Designing a nanobody against a DAHP synthase ferredoxin-like domain

The target is a bacterial DAHP synthase ferredoxin-like domain-containing protein.

Target sequence: MLIVMKKGAGEEQLRQVKQYLVDHDFDFHQSTGANRTIIGVIGDTETVNCDELEAQDGVHVIFKIPEEK

Starting nanobody, numbered sequentially along the chain: QVQLVESGGGLVQAGGSLRLSCAASGRTSSISVMGWFRQAQGKEREFVATILLDVDNPYYTNSVKGRFTISRDDATNTVYLQMNSLKPEDTAIYYCAAAKSRKTIDVASEKSYDYWGQGTQVTVSS

Predicted structure:
Amino acid sequence: MLIVMKKGAGEEQLRQVKQYLVDHDFDFHQSTGANRTIIGVIGDTETVNCDELEAQDGVHVIFKIPEEK
Amino acid sequence: QVQLVESGGGLVQAGGSLRLSCAASGRTSSISVMGWFRQAQGKEREFVATILLDVDNPYYTNSVKGRFTISRDDATNTVYLQMNSLKPEDTAIYYCAAAKSRKTIDVASEKSYDYWGQGTQVTVSS
Repeated sequence: MLIVMKKGAGEEQLRQVKQYLVDHDFDFHQSTGANRTIIGVIGDTETVNCDELEAQDGVHVIFKIPEEK
Repeated sequence: QVQLVESGGGLVQAGGSLRLSCAASGRTSSISVMGWFRQAQGKEREFVATILLDVDNPYYTNSVKGRFTISRDDATNTVYLQMNSLKPEDTAIYYCAAAKSRKTIDVASEKSYDYWGQGTQVTVSS
């Protein structure tokens, strides 16, 4: 699962997404592409509540990707 | 409205290569994902490869990793599938597909894709 942040998303918006993942027992990897912050979710992403993640401030799009670890 | 036109299919011997092309036209600025699915005779259509246009990231089904490469040309709105080390099991109709921008996209699900090409036949002989 990739969470793509809006261009110009602030540190607080990013922190809230990361805290949400930690609170739900997910790990993550942060990277940058095309002036966007990208959060790769690590864990059993089939259990993720995408509606709650979509509602987080600063989230642009969530990609559900096959064979994530 | 977006239109997808595939090309590059054909007959090839096992171990050979083919390059598929998918040209997109119309209102392409709203497209977030482009990818390839395939359908073998008597089977359900299955995910092959996708490219996330917003971040230029490719993803592949396990059976084609290391053999197939998806790429794009932004100037021509064209996506390519380079298929190397082809096997008889790769024989199928290959479909290009595109998904409009939305909050969540399951890239391996057919239901995520709004636009489909006509399909191009790939036949790999032993």

All structures and binding effects here are predictions drawn from modelled interfaces, and none is measured.

Step 1. We begin with L52I in the binder's CDR2, which is predicted to impair binding. Leucine and isoleucine both rest against the target's F63, and binder D54 even gains a salt bridge to target R36, so the contacts do not explain the loss. Perhaps isoleucine, which branches closer to the backbone, fits the aromatic ring less well. The starting design remains the current lead.

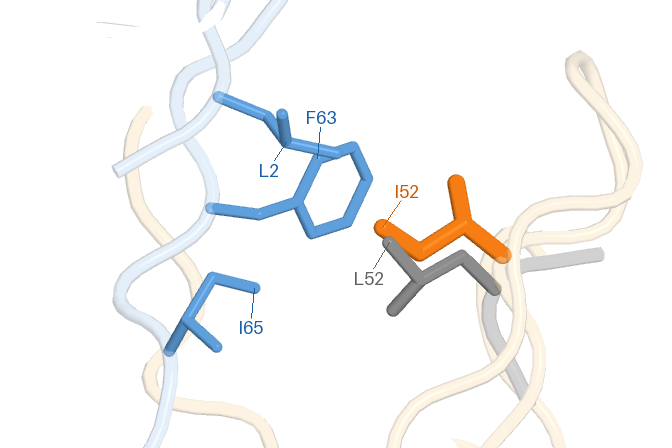
L52I near target L2, F63 and I65, with the old side chain in gray, the new one in orange and the target's residues in blue. Throughout, dashed lines are the polar contacts of just the one model drawn; the discussion ignores those that don't recur across predictions.

Step 2. Y59D, just past the CDR2 loop's tip, gives a predicted loss. The tyrosine lies against target L2 and I65, whereas the aspartate only grazes I65 and P66. A short, charged side chain is probably a poor partner for this nonpolar patch, and we keep the tyrosine.

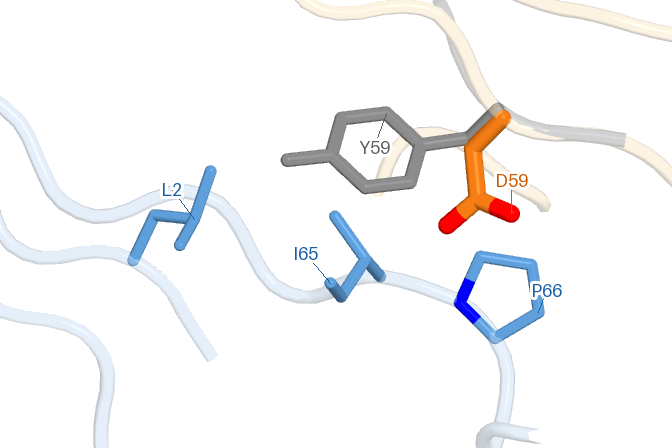
Y59D with target L2, I65 and P66.

Step 3. V55W+T104F, in CDR2 and CDR3, is predicted to leave binding about where it is. The tryptophan keeps valine's contacts with target V4 and I38 and also reaches F63. The phenylalanine sits against target C50, I62 and K64 as threonine does, but has no hydroxyl for the hydrogen bond to target E54. Elsewhere, binder D106 gains a salt bridge to target K64, and binder V107 loses touch with F63. These changes may offset one another, and neither mutation is kept.

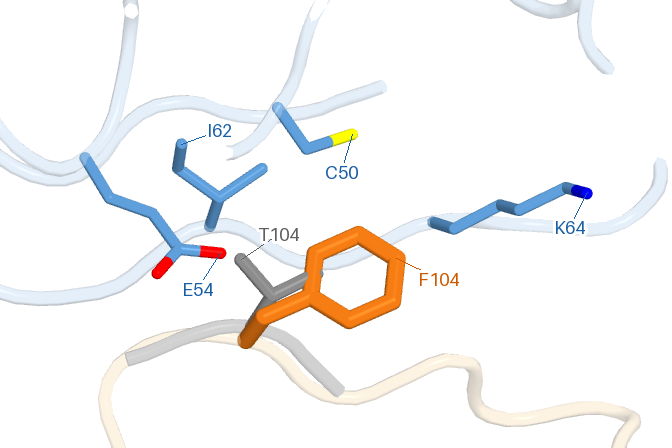
T104F with target C50, E54, I62 and K64.

Step 4. With S101G in CDR3, predicted binding hardly moves. Neither serine nor glycine makes a lasting contact with the target here, so there is little at the interface to gain or lose. The current lead stays.

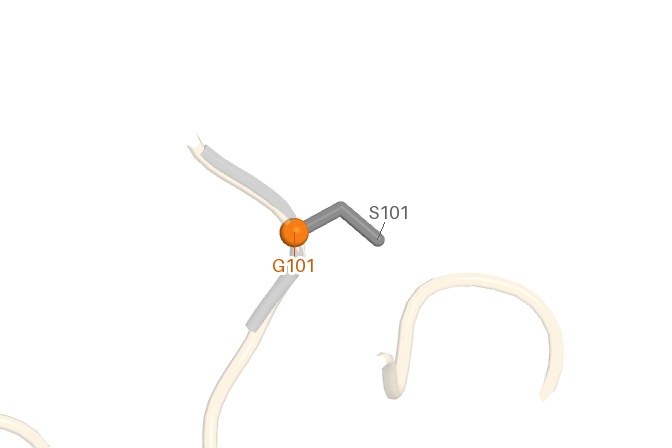
S101G, with no target residue close enough to be drawn.

Step 5. L52H is predicted to diminish binding sharply. Leucine lies against target F63, but with histidine the complex has no reliable modelled arrangement, so we cannot describe new contacts. Taken with the isoleucine result, this suggests that the site needs both leucine's shape and its nonpolar character.

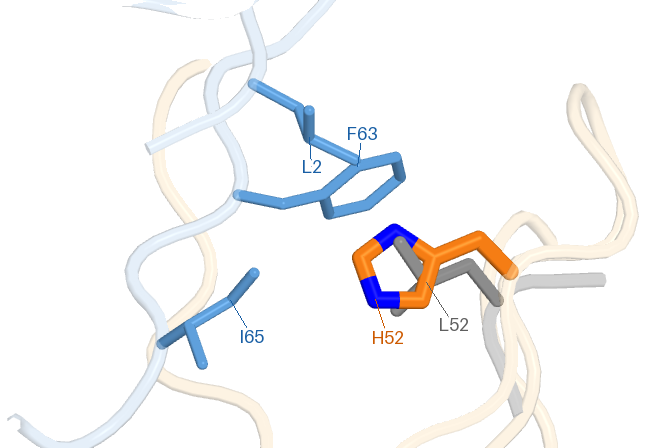
L52H with target L2, F63 and I65.

Step 6. Next comes N57L+V107W, in CDR2 and CDR3, and the predicted loss is large. In the current lead, N57 only brushes target L2, while V107 nestles against F63 and I65 and shares a backbone hydrogen bond with K64. The mutant cannot be placed on the target with confidence. A tryptophan may be too bulky so close to the paired backbones, but we cannot separate its effect from the leucine's. Both are dropped.

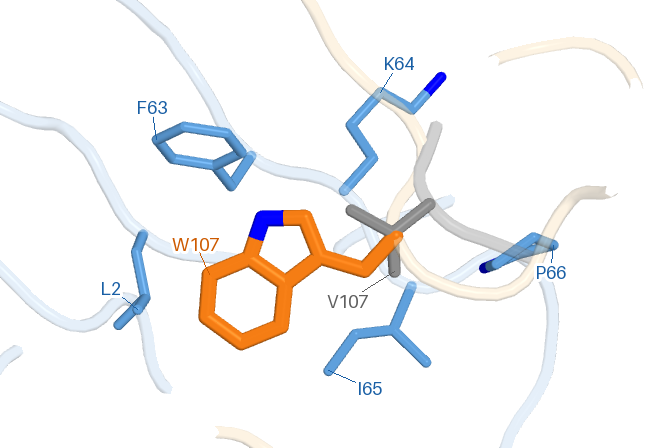
V107W with target L2, F63, K64, I65 and P66.

Step 7. Y59H is predicted to be harmless, though it brings no gain. Histidine holds on to target I65 but gives up tyrosine's contact with L2. Meanwhile, binder D54 forms a hydrogen bond to target H60, and binder V55 picks up G33 and R36. The tyrosine thus seems replaceable, possibly because the rest of CDR2 compensates, but the current lead is unchanged.

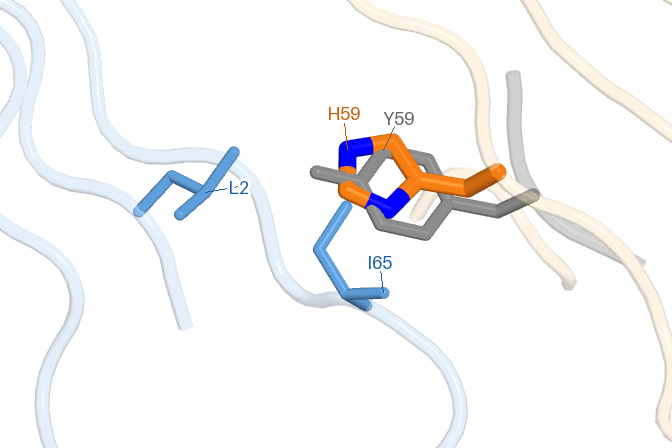
Y59H with target L2 and I65.

Step 8. The CDR3 mutant K103I is predicted to bind worse. Both residues touch target E54 and make a backbone hydrogen bond with I62, but isoleucine loses lysine's side-chain hydrogen bond to the backbone of target V59. One reading is that a branched, nonpolar group takes up room at this polar spot and offers nothing in return. The lysine stays.

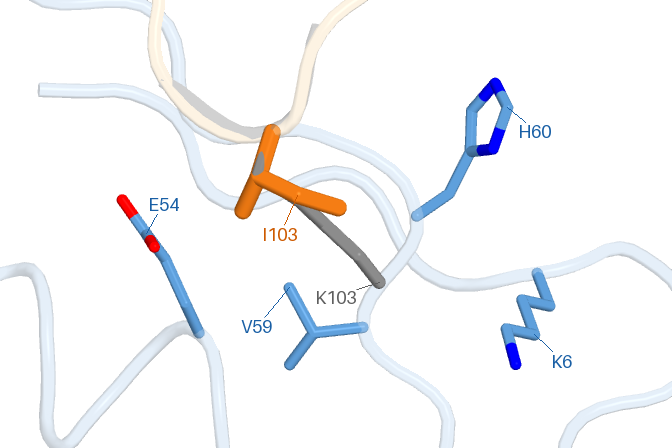
K103I with target K6, E54, V59 and H60.

Step 9. For Y59L, the prediction is essentially no change in binding. Like histidine, leucine touches target I65 and lets go of L2. Binder V55 again reaches target G33 and R36, and the framework residue N62 now meets target E68. Being nonpolar is apparently not enough for an advantage at position 59, and the mutation is set aside.

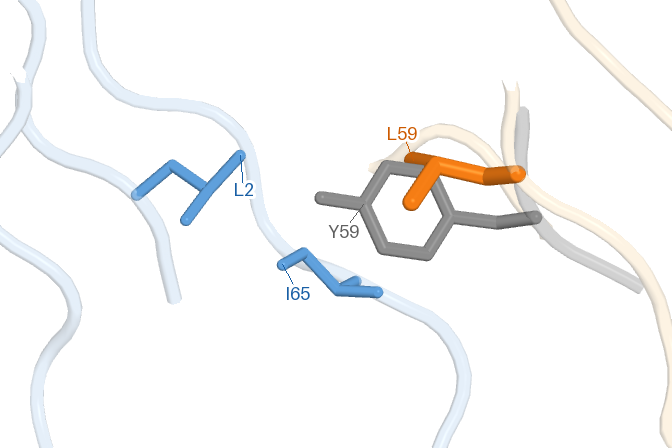
Y59L with target L2 and I65.

Step 10. Y59V is predicted to improve binding. Valine also gives up target L2, but it settles against both I65 and P66, at the end of the target's last strand. Tyrosine, histidine and leucine lack that packing against the proline, and aspartate only skims it, so a compact nonpolar side chain seems to suit this corner best. The Y59V design becomes the current lead.

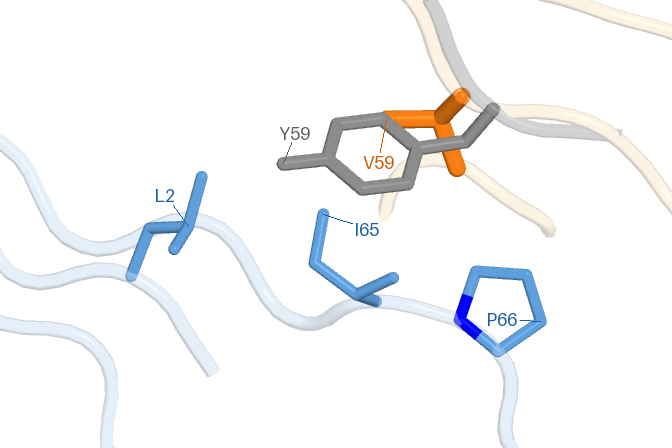
Y59V with target L2, I65 and P66.

Step 11. S101G, now on the Y59V background, is predicted to be neutral. Position 101 still has no steady partner on the target with either side chain, which fits the lack of effect. We carry on with serine.

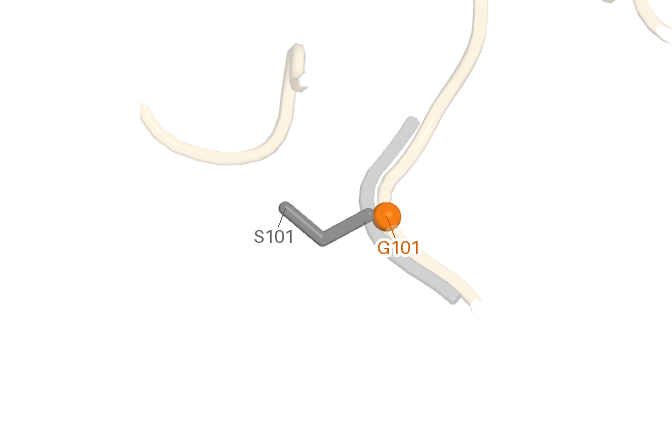
S101G, with no target residue within drawing range.

Step 12. K103R+V107Y, both in CDR3, is predicted to be very harmful. In the current lead, K103 makes its hydrogen bonds to target V59 and I62, but also sits near the like charge of target K6. V107 lies against F63 and I65. The mutant yields no trustworthy model of the complex. Arginine keeps the positive charge and tyrosine adds bulk, so either could be responsible, although this is the second large predicted loss involving an aromatic residue at 107. Neither is retained.

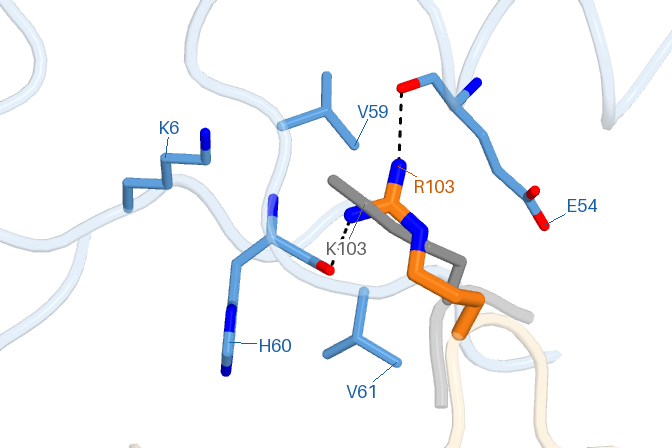
K103R with target K6, E54, V59, H60 and V61.

Step 13. D54E+K103G, in CDR2 and CDR3, is predicted to boost binding. Binder D54 only brushes a few residues, among them target R36 and H60, whereas the longer glutamate forms a salt bridge with R36 and a hydrogen bond to H60. Glycine at 103 gives up lysine's side-chain contacts and removes the positive charge near target K6, while keeping the backbone bond to I62. Next door, binder T104 gains a backbone hydrogen bond to target E54, and binder I105 reaches V61. Isoleucine also removes the charge, yet is predicted to impair binding, so any benefit from glycine may lie in letting the loop settle closer. We cannot divide the credit, and both mutations enter the current lead.

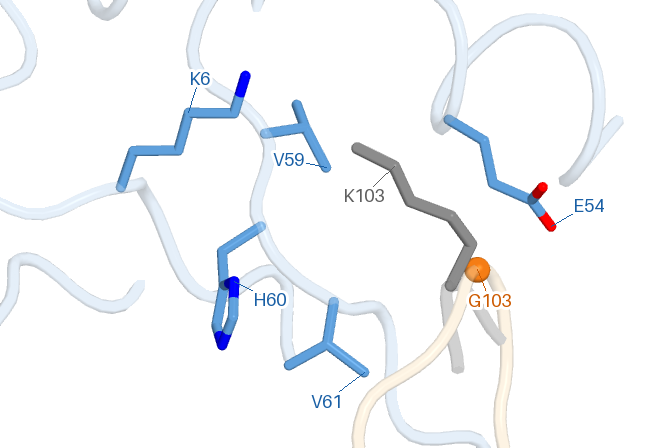
K103G with target K6, E54, V59, H60 and V61.

Step 14. On the binder, E54L makes little predicted difference to binding. The salt bridge to target R36 and the hydrogen bond to H60 disappear, leaving light touches on those residues and on neighbours such as V4, V61 and F63. Binder S101 now rests against H60. The glutamate's polar contacts therefore look dispensable, which hints that K103G matters in the previous step without establishing it. The glutamate stays.

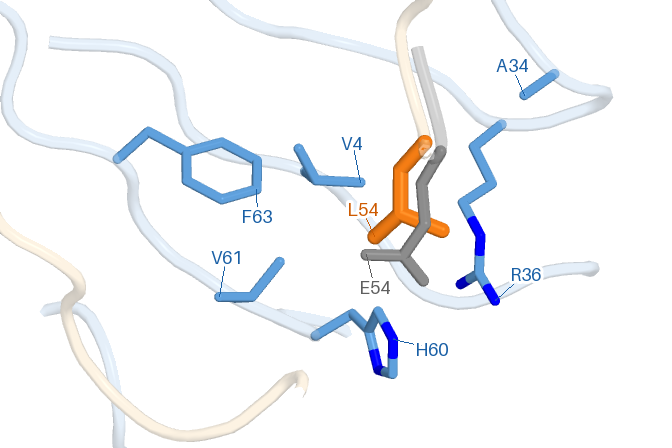
Binder E54L with target V4, A34, R36, H60, V61 and F63.

Step 15. The CDR3 mutant I105Y is predicted to bind far worse. Tyrosine, like isoleucine, lies against target V61 and F63 and keeps the backbone hydrogen bonds to I62 and K64. The only contact lost is the backbone bond from binder T104 to target E54, which hardly accounts for so large an effect. The ring may strain the fit at the centre of the paired strands, and we keep isoleucine.

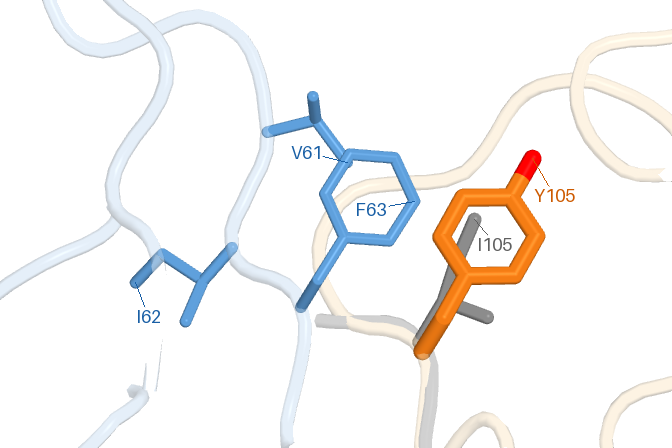
I105Y with target V61, I62 and F63.

Step 16. S101N is predicted to be neither helpful nor harmful. Serine now just reaches target H60, and asparagine turns that touch into a hydrogen bond. Such a bond may do little more than replace one made with water, and the current lead stands.

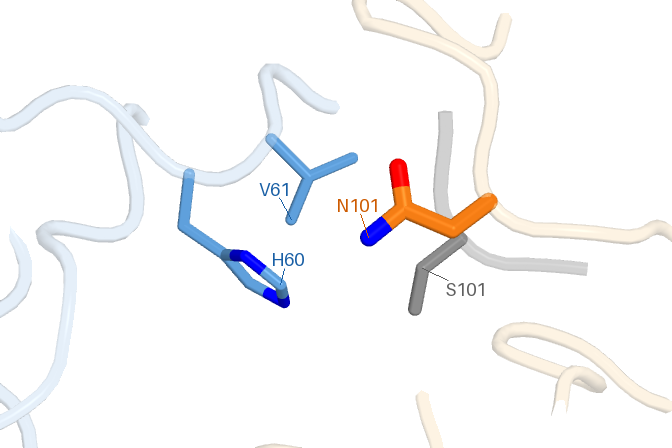
S101N with target H60 and V61.

Step 17. Predicted binding holds steady with V55L in CDR2. Leucine covers the same target residues as valine, V4 and I38, so the extra carbon finds no new partner. This nonpolar patch seems to tolerate different sizes, as the tryptophan in step 3 also suggests. Valine remains.

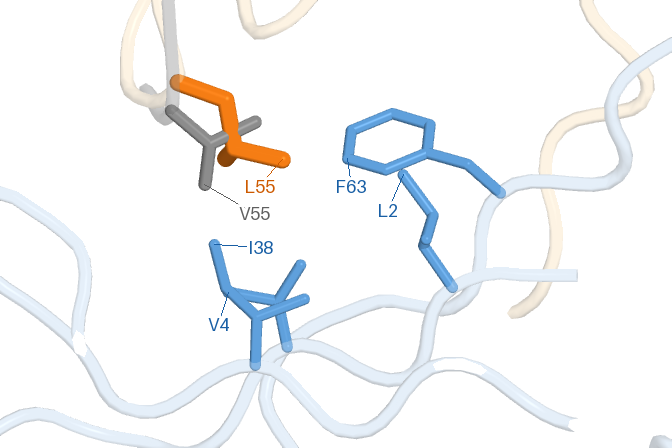
V55L with target L2, V4, I38 and F63.

Step 18. S101G, made on the design carrying Y59V+D54E+K103G, gives a predicted gain. Serine grazes target H60, and glycine grazes H60 and V61, too small a difference to explain the result. The same mutation is neutral in steps 4 and 11, so its value may depend on context, perhaps because a second glycine near G103 helps CDR3 bend against the target. It joins the current lead.

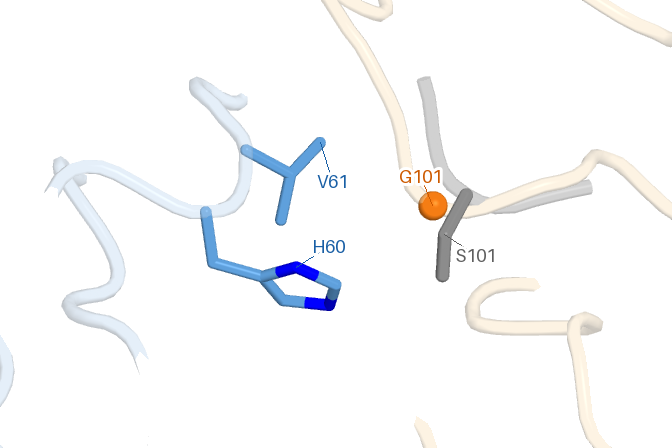
S101G with target H60 and V61.

Step 19. V107I in CDR3 is predicted to be harmless, with no clear benefit. Valine here touches target F63 and P66, and isoleucine adds I65 while preserving the backbone hydrogen bond to K64. The site appears to accept a slightly larger side chain with the same branching, but the current lead keeps valine.

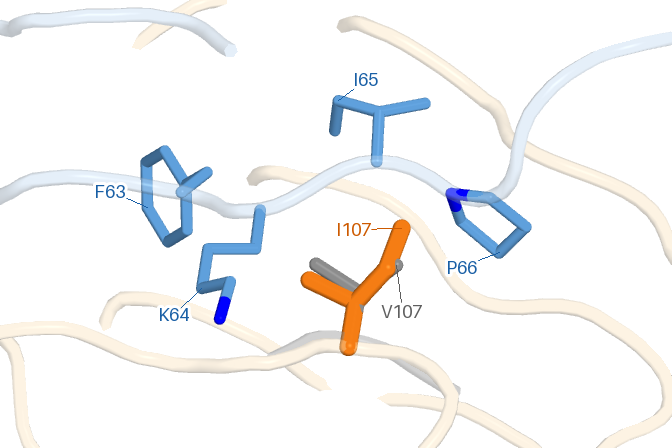
V107I with target F63, K64, I65 and P66.

The best design overall is the one from step 18, carrying D54E+Y59V+S101G+K103G. It is predicted to bind far better than the starting nanobody, with moderate confidence in the modelled interface.

Final sequence: QVQLVESGGGLVQAGGSLRLSCAASGRTSSISVMGWFRQAQGKEREFVATILLEVDNPVYTNSVKGRFTISRDDATNTVYLQMNSLKPEDTAIYYCAAAKGRGTIDVASEKSYDYWGQGTQVTVSS

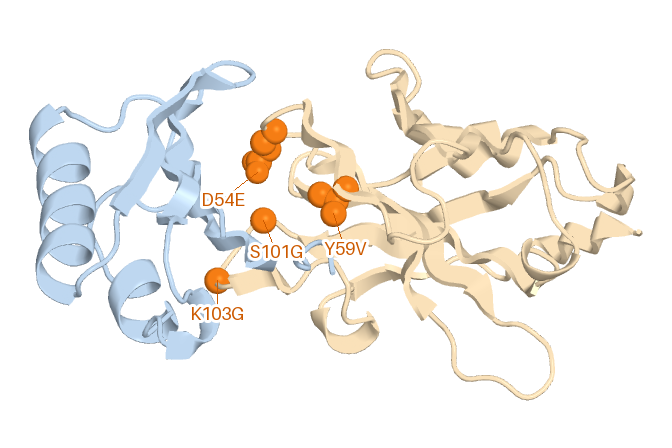
The whole final complex, with the target in pale blue, the binder in pale orange and the side chains that differ from the start as orange spheres.

So what does this target want from a binder? The predictions favor a CDR3 that runs along the target's last strand, with binder positions 103, 105 and 107 making backbone hydrogen bonds to target I62 and K64. Along that stretch they favor isoleucine at 105 against target V61 and F63, and valine or isoleucine at 107 against F63 and P66. T104 adds packing against target C50, I62 and K64 and hydrogen bonds to target E54, though it may be replaceable. Glycines at 101 and 103 are favored in this setting, with the caveat that the first helps only on the later background and the second is never tested alone.

Around that core, the predictions favor nonpolar side chains of the right shape: leucine at 52 against target F63, a more forgiving hydrophobic residue at 55 over V4 and I38, and a compact valine at 59 against I65 and P66. Binder E54 pairs with target R36 and H60, but leucine does about as well there. The framework also meets target E68 through N62 and K65, which are untested.

The predictions argue against isoleucine or histidine at 52, aspartate at 59, isoleucine at 103 and tyrosine at 105. Aromatic residues at 107 are suspect too, although they appear only in paired mutations. Throughout, an added contact does not by itself bring a predicted gain, and the favored designs are those whose side chains seem to fit without crowding the paired strands.